A lysine projects from a short helix near the C-terminal end of the bacterial small ribosomal subunit protein uS8, and the starting antibody Fv surrounds it with acidic and aromatic side chains. Binding here is predicted, as are the structures, and none of it should be taken as an experimental result.

The target sequence is: MSHSDPIADLFTRLRNAAAVGHASLSVPHSKQKEILAKTLVREDVLVEAKVEGKGVEKVLLLKLPAKGTAYLHYKRISKPGQRIYIQVDRIKRIQNGLGLALISTSKGIMTDQEARKAKMGGELLVEIW

The starting Fv is: VH: EVQLVESGGGLVQPGGSLRLSCAASGFDIYVERIHWVRQAPGKGLEWVGLIRHPNDRTIYDPKFQDRATISADNSKNTAYLQMNSLRAEDTAVYYCAREEGFGIDYWGQGTLVTVSS VL: DIQMTQSPSSLSASVGDRVTITCRASRDVDHDVNWYQQKPGKAPKVLIYYSDIKEEGVPSRFSGSGSGTDYTLTISSLQPEDFATYYCLQDEPHPWTFGQGTKVEIK

Here is the predicted structure of the unmutated complex.
């Protein structure tokens, strides 16, 4: 599970931590996870993301917002065994703009709002609300 | 179509307070982020803070954290900036601005606040 | 906080000149840089976002480039209406920070 779909593992851990009200969590580092976490910090889904350690001991430390403001829903869309791509004209608002989606585009990871503005489609990774 | 109209500027005494309004039209302030940015005469742009939904989450530049409050009234589609303990260096044009996607995509015309010294 | 250092602070140029303005971030901002034009007495307006994506309606002579810590706004052939002050903005982490601005003047 985590080895074959590290993005799904990350989001499952985030959802679980948010549900119980944990202030933080630590996951094994990867560049992909770091990029995703950075986007989540920019979108105020996370308070902070830090890389610590060296080599194979690197971890990604994630700080969550207060329990009352944390997003509780993470819906994984595209998976390694079933990739889901979406054209820009099909990108919709999540929860009427109160949630977000993450899309892997040729210019990097973008939210649904960013991808529409950039007029770029891509791989629909996750919906968060 | 999109409009942002700031109001509430004017002359204020040192130590006083201001409350600026930002009336939005052409979009729903409830689902977009509103920023406040200021510009002292002849100087550059300085980010003050933002408000976003849900939960009316606010984030400020630390230098304003103690005396600035950003709020919104969704029924009026209007955002507000309250600043207290004003000083001469707070003299500036105050802009409200919309974030849609990347950075700020639309700016209001600004309202001048002058703090007499 | 991320500091954005713009250079030059001002420049003089003639119509038709190629103008290049740079911003250097104090750390990697991963293309989260936007460029704004401000004319005297007016509000800023966006030209470029996400380092190189041009806003709708912005003339083709404007372009953005860069990565990591170093970003550039280029005006390929300066026009009379382009004499203004230009700002970069990083919008990666809060607080958002602007460069100091670059004033482009007629030579």
């Amino acid at each position: 599970m985590s080895h074959s779909d590290p993005i799904a593992d990350l989001f499952t851990r985030l959802r679980n931590a948010a549900a119980v009200g944990h202030a933080s969590l630590s996951v094994p580092h990867s560049k992909q996870k770091e990029i995703l976490a950075k986007t989540l910090v920019r979108e105020d889904v996370l308070v902070e993301a830090k890389v610590e350690g060296k080599g194979v001991e690197k971890v990604l430390l994630l700080k969550l917002p207060a329990k009352g403001t944390a997003y509780l829903h993470y819906k994984r869309i595209s998976k390694p065994g079933q990739r889901i791509y979406i054209q820009v004209d099909r990108i919709k608002r999540i929860q009427n703009g109160l949630g977000l989606a993450l899309i892997s585009t040729s210019k990097g990871i973008m939210t649904d709002q960013e991808a529409r503005k950039a007029k770029m489609g891509g791989e629909l990774l996750v919906e968060i609300w | 179509e999109v409009q942002l109209v700031e109001s509430g500027g004017g002359l204020v005494q040192p130590g006083g307070s201001l409350r600026l309004s930002c009336a939005a039209s052409g979009f729903d302030i409830y689902v977009e982020r509103i920023h406040w940015v200021r510009q002292a005469p002849g100087k550059g742009l300085e980010w003050v803070g933002l408000i976003r939904h849900p939960n009316d989450r606010t984030i400020y530049d630390p230098k304003f954290q103690d005396r600035a409050t950003i709020s919104a009234d969704n029924s009026k589609n209007t955002a507000y900036l309250q600043m207290n303990s004003l000083r001469a260096e707070d003299t500036a044009v105050y802009y409200c601005a919309r974030e849609e996607g990347f950075g700020i995509d639309y700016w209001g015309q600004g309202t001048l606040v002058t703090v007499s010294s | 906080d991320i500091q954005m250092t713009q250079s030059p602070s001002s420049l003089s140029a003639s119509v038709g000149d190629r103008v290049t303005i740079t911003c250097r971030a104090s750390r990697d901002v991963d293309h989260d840089v936007n460029w704004y034009q401000q004319k005297p007495g007016k509000a800023p307006k966006v030209l470029i976002y996400y380092s190189d994506i041009k806003e709708e309606g912005v003339p083709s002579r404007f372009s953005g480039s860069g990565s990591g810590t170093d970003y550039t706004l280029t005006i390929s052939s300066l026009q009379p209406e382009d004499f203004a002050t230009y700002y970069c903005l990083q919008d990666e982490p809060h607080p958002w920070t602007f460069g100091q601005g670059t004033k482009v003047e007629i030579k």

Numbering runs sequentially along each chain, and antibody residues are marked VH or VL. The lysine is target K117, which forms salt bridges with VH E100, VH D105 and VL E55 and lies against VH F102 and VL Y49. Another part of the site presents target R42, E43 and D44, a basic residue followed by two acidic ones. Target loops around T69 and L98 meet CDR-H1 and CDR-H2.

The first mutant, VH G101L, gives a large predicted loss. The CDR-H3 glycine makes a backbone hydrogen bond to target Q113, and with leucine there the complex cannot be modelled reliably. The loop runs close to the target helix and probably lacks room for a bulky, branched side chain. The starting design is kept.

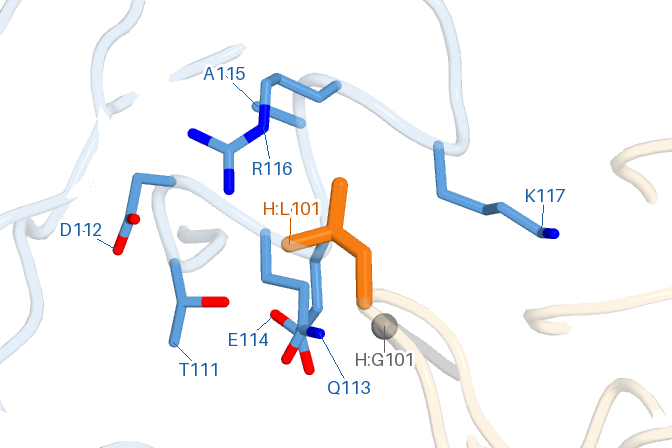
VH G101L laid onto the earlier pose beside target Q113, E114 and K117, with the old side chain gray, the new one orange and target residues blue. These views use one predicted model apiece and draw its polar contacts as dashes; the discussion ignores those that don't recur across predictions.

VH G103E + VL I53Y is expected to be a much weaker binder than the start. VH G103 has no lasting contact with the target, while VL I53 rests against target K107 and A118. The mutant has no dependable pose from which to read new contacts. Replacing a glycine can distort a loop, and a tyrosine can crowd its neighbors, but this pair alone cannot tell those possibilities apart. Both substitutions are dropped.

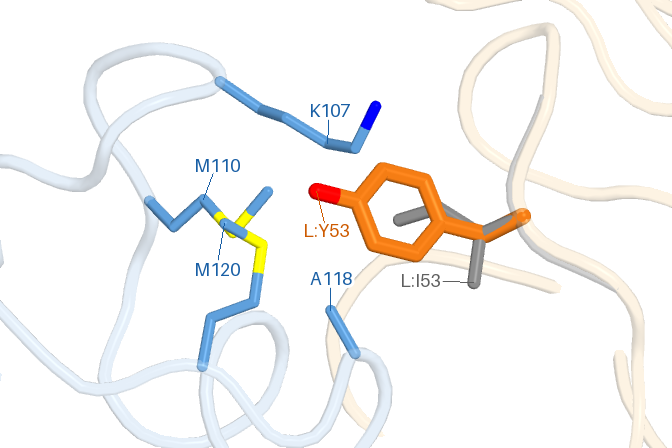
VL I53Y laid onto the earlier pose near target K107, M110, A118 and M120.

With VH N55F + G101A, computed binding goes up sharply. In CDR-H2, the asparagine touches only target T69, whereas phenylalanine extends across T69, A70 and Y71. In CDR-H3, alanine gives up the glycine's hydrogen bond and fits against target Q113, E114 and K117. The backbone of VH E100 now bonds to Q113, VH P54 meets target L98, and VH D105 loses its salt bridge to K117.

Both substitutions plausibly bury more nonpolar surface, with a broad ring on a target loop and a methyl group in a tight space. Neither is tested alone, so the gain belongs to the pair. This mutant becomes the best design so far.

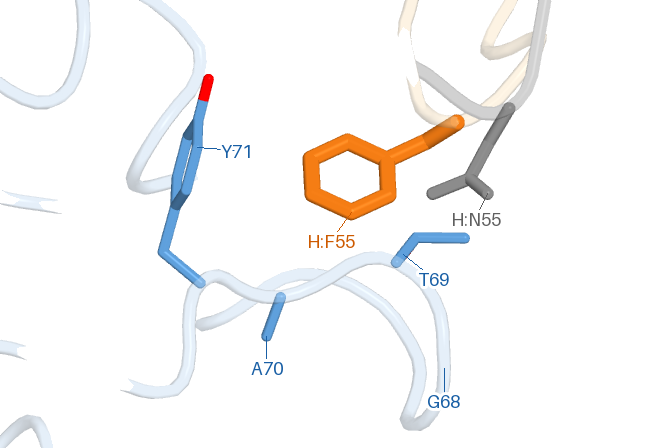
VH N55F beside target G68, T69, A70 and Y71.

Predicted binding is far weaker with VL E55L. The CDR-L2 glutamate forms a salt bridge with target K117, and the leucine mutant yields no trustworthy pose. Leucine is similar in size but cannot compensate a positive charge. A lysine enclosed by an antibody probably needs such a partner, particularly now that VH D105 no longer serves as one. The glutamate stays.

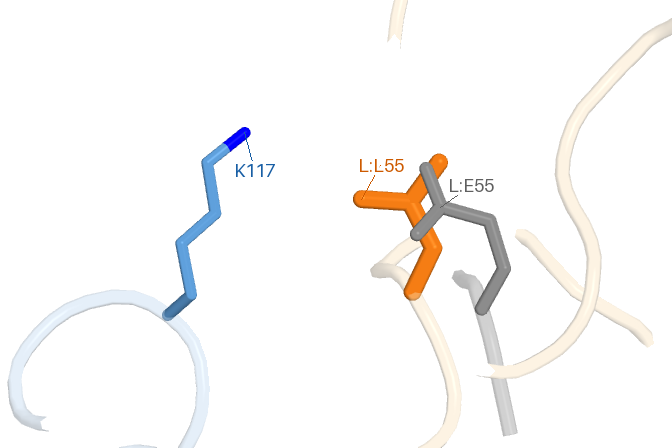
VL E55L with target K117.

VL I53Y on its own leaves computed binding about level. In the best design so far, the isoleucine only grazes target K107 and A118. Tyrosine makes fuller contact with both, and VH R57 gains a contact with target P65, yet the added contact brings no clear benefit and the substitution is not kept. Its tolerance here points to VH G103E as the likelier cause of the earlier paired loss, although the background has since changed.

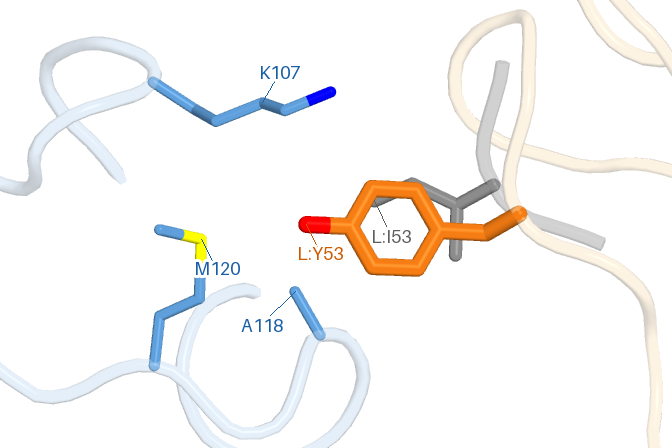
VL I53Y near target K107, A118 and M120.

VH V31Y also makes no appreciable difference to predicted binding. The CDR-H1 valine sits against target G97, and tyrosine instead touches the flanking N96 and L98. Meanwhile, VH E32 loses its salt bridge to target R93. The new surface contact may simply offset what is given up, and valine is retained.

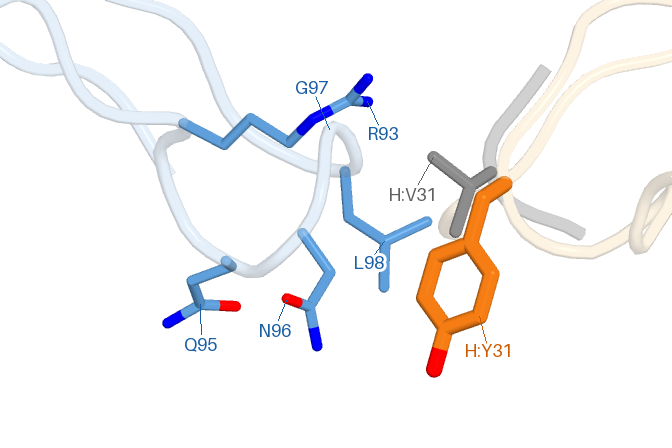
VH V31Y beside target R93 and the loop from Q95 to L98.

A large predicted loss follows VH R33G. This CDR-H1 arginine forms salt bridges with target E43 and D44 and a hydrogen bond to the backbone of E43. Glycine can supply none of these, and the mutant does not settle into a credible complex. Arginine suits this spot because its long side chain ends in a positive group that can donate hydrogen bonds in several directions. It is left in place.

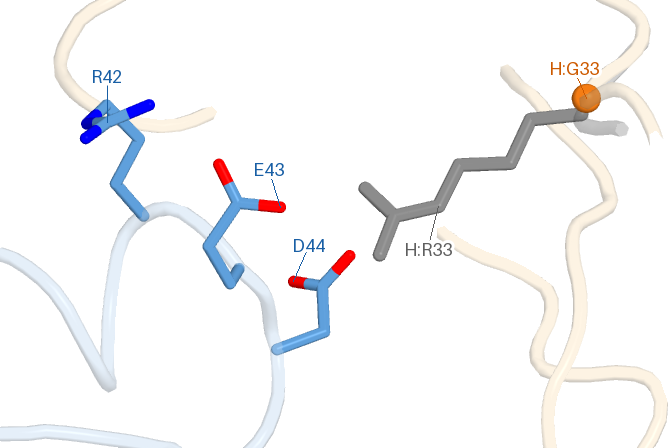
VH R33G laid onto the earlier pose facing target R42, E43 and D44.

VH R33Q + F102Y is likewise expected to be a far weaker binder. Glutamine can still form hydrogen bonds, but it is shorter than arginine and brings no charge to target E43 and D44. VH F102 lies among target M110, E114, K117 and A118, where tyrosine would have to accommodate an extra hydroxyl. No reliable pose emerges, and the pair is discarded. Losing the arginine could be enough to explain the result, as the glycine mutant suggests, so the effect of F102Y remains unknown.

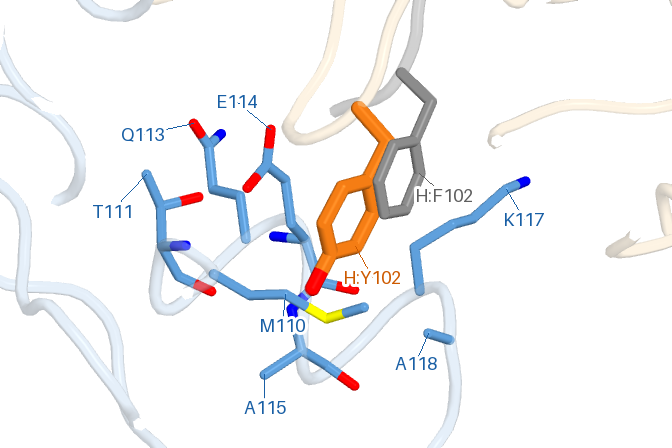
VH F102Y laid onto the earlier pose among target M110, Q113, E114, K117 and A118.

VL E92Y produces a predicted gain. The CDR-L3 glutamate hardly reaches target R42, whereas tyrosine lies against both K38 and R42. Elsewhere, VH R57 picks up target P65, and the backbone bond from VH E100 to target Q113 disappears. An acid might seem the natural partner for basic residues, but this one forms no salt bridge. An aromatic ring can cover the long hydrocarbon stems of lysine and arginine, which probably serves better here. The substitution joins the best design so far.

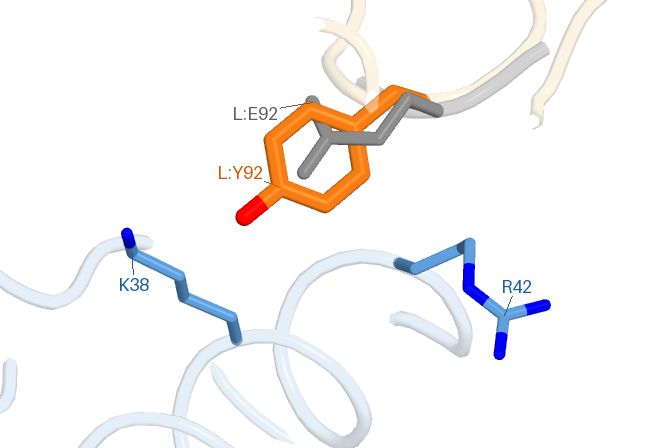
VL E92Y against target K38 and R42.

Computed binding goes down steeply with VH A101H. Histidine touches the same target residues as alanine, Q113, E114 and K117, so the contacts alone do not explain the drop. Taken with the leucine mutant, it suggests a space that admits a methyl group and little more. Alanine stays.

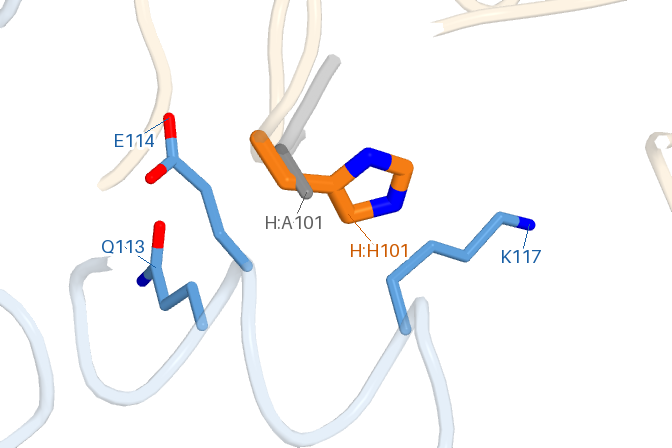
VH A101H beside target Q113, E114 and K117.

For VH I59Y, predicted binding is essentially unchanged. The CDR-H2 isoleucine contacts target D44, and tyrosine keeps that contact while adding a hydrogen bond. However, VL H94 loses its own bond to D44, VH R33 loses its bond to the backbone of target E43, and VL Y92 loses touch with target K38. At an aspartate that already has several partners, a new donor may merely displace an old one. The substitution is not carried forward.

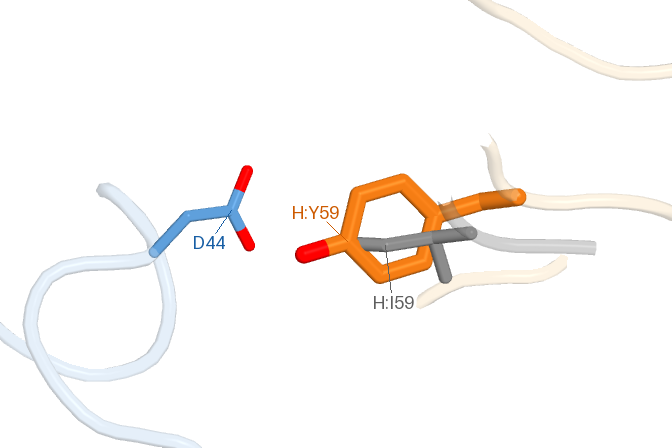
VH I59Y next to target D44.

VH R57Y is expected to be a weaker binder. The CDR-H2 arginine donates a hydrogen bond to the backbone of target D44 and lies along P65 and T69. Tyrosine touches D44 and P65 but makes no such bond. Nearby, VH R52 loses both its salt bridge to D44 and its bond to the E43 backbone, and farther away VL Y49 loses a bond to the backbone of target K117.

New contacts from VH V31 to target L98 and from VH R52 to target Y71 apparently do not compensate. The ring seems to disturb the polar network around the acidic patch, so arginine is kept.

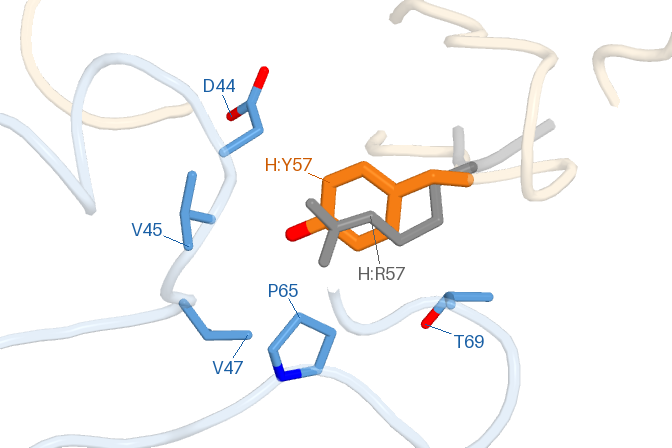
VH R57Y near target D44, V45, V47, P65 and T69.

Predicted binding is stronger with VL H94K. The CDR-L3 histidine forms a hydrogen bond with target D44, and lysine turns this into a salt bridge. VL D32 also fits more closely against target R42, while VH R33 gives up its bond to the E43 backbone. Histidine is mostly uncharged at neutral pH, so the likely advantage is a full positive charge on a flexible side chain that reaches the aspartate. This mutant is now the best design so far.

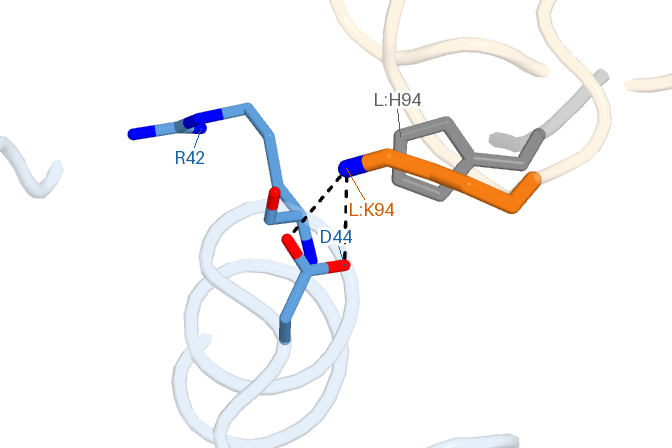
VL H94K with target R42 and D44.

VH P54R + VL D32E brings a predicted loss. The CDR-H2 proline contacts target Y71 and L98, and arginine retains only L98. In CDR-L1, glutamate preserves the aspartate's salt bridge to target R42 but not its close fit. Contacts also disappear between VH R52 and target D44, VH F55 and target A70, and VL Y50 and target M110. VH R33 gains a salt bridge to D44, and VL I53 meets target A118.

The shorter original side chains may hold the surfaces together more snugly, but the loss cannot be assigned to either substitution. Neither is kept.

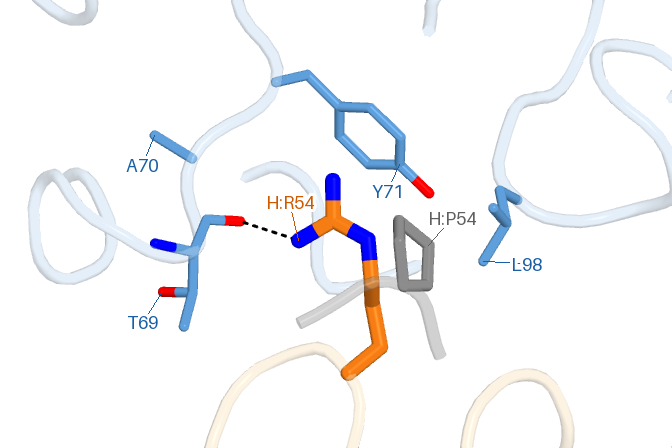
VH P54R near target T69, A70, Y71 and L98.

With VH E99R, computed binding holds roughly steady. This CDR-H3 glutamate has no consistent target contact. Arginine forms salt bridges with target E43 and E114, but also brings its charge close to target R42. In addition, VH R52 loses its salt bridge to target D44, VH F102 loses target A118, and VL I53 trades target K107 for A118. Repulsion and rearrangement probably cancel the new attraction, and the glutamate remains.

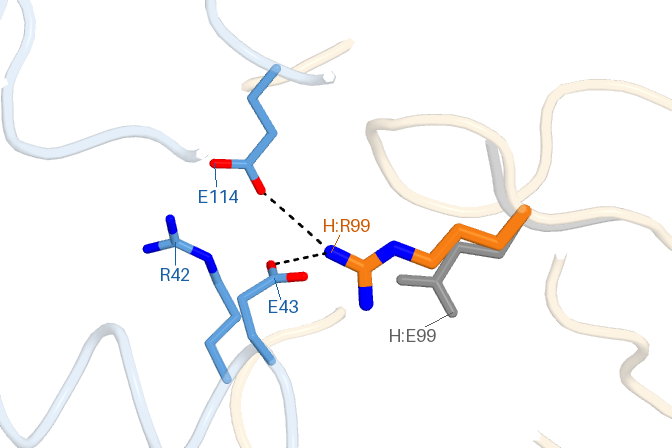
VH E99R among target R42, E43 and E114.

The best design overall carries VH N55F + G101A and VL E92Y + H94K. It is expected to be a much stronger binder than the start, and its interface is modelled with confidence.

Its sequence is: VH: EVQLVESGGGLVQPGGSLRLSCAASGFDIYVERIHWVRQAPGKGLEWVGLIRHPFDRTIYDPKFQDRATISADNSKNTAYLQMNSLRAEDTAVYYCAREEAFGIDYWGQGTLVTVSS VL: DIQMTQSPSSLSASVGDRVTITCRASRDVDHDVNWYQQKPGKAPKVLIYYSDIKEEGVPSRFSGSGSGTDYTLTISSLQPEDFATYYCLQDYPKPWTFGQGTKVEIK

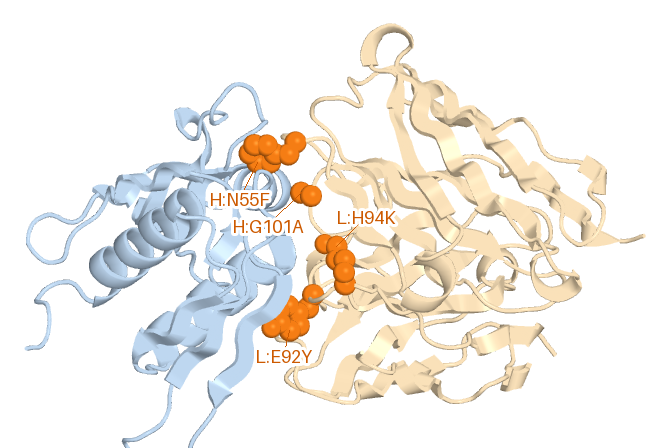
The whole final complex, with the target pale blue, the Fv pale orange and the side chains that differ from the start as orange spheres.

The predictions favor a binder that meets this target's charges directly. Target E43 and D44 call for long, basic side chains: arginine at VH 33 and VH 57 and lysine at VL 94, supported by VH R52. Target K117 calls for an acid at VL 55. In the final model, VL D32 and VL D52 also pair with target R42 and K107.

Around these charges, the predictions favor an aromatic ring at VL 92 to cover target K38, V41 and R42. They also favor, as a pair, phenylalanine at VH 55 over target T69 to Y71 and alanine at VH 101 against the K117 helix. VH F102 and VL Y50 cover target M110, although neither is tested alone.

The changes to avoid are bulk at VH 101 and removal of the charges at VH 33, VH 57 or VL 55, and probably glutamate at VH 103 and the pairing of VH P54R with VL D32E. Tyrosine at VH 31, VH 59 or VL 53 and arginine at VH 99 add contacts without a predicted gain, so a new contact is best judged together with whatever it displaces.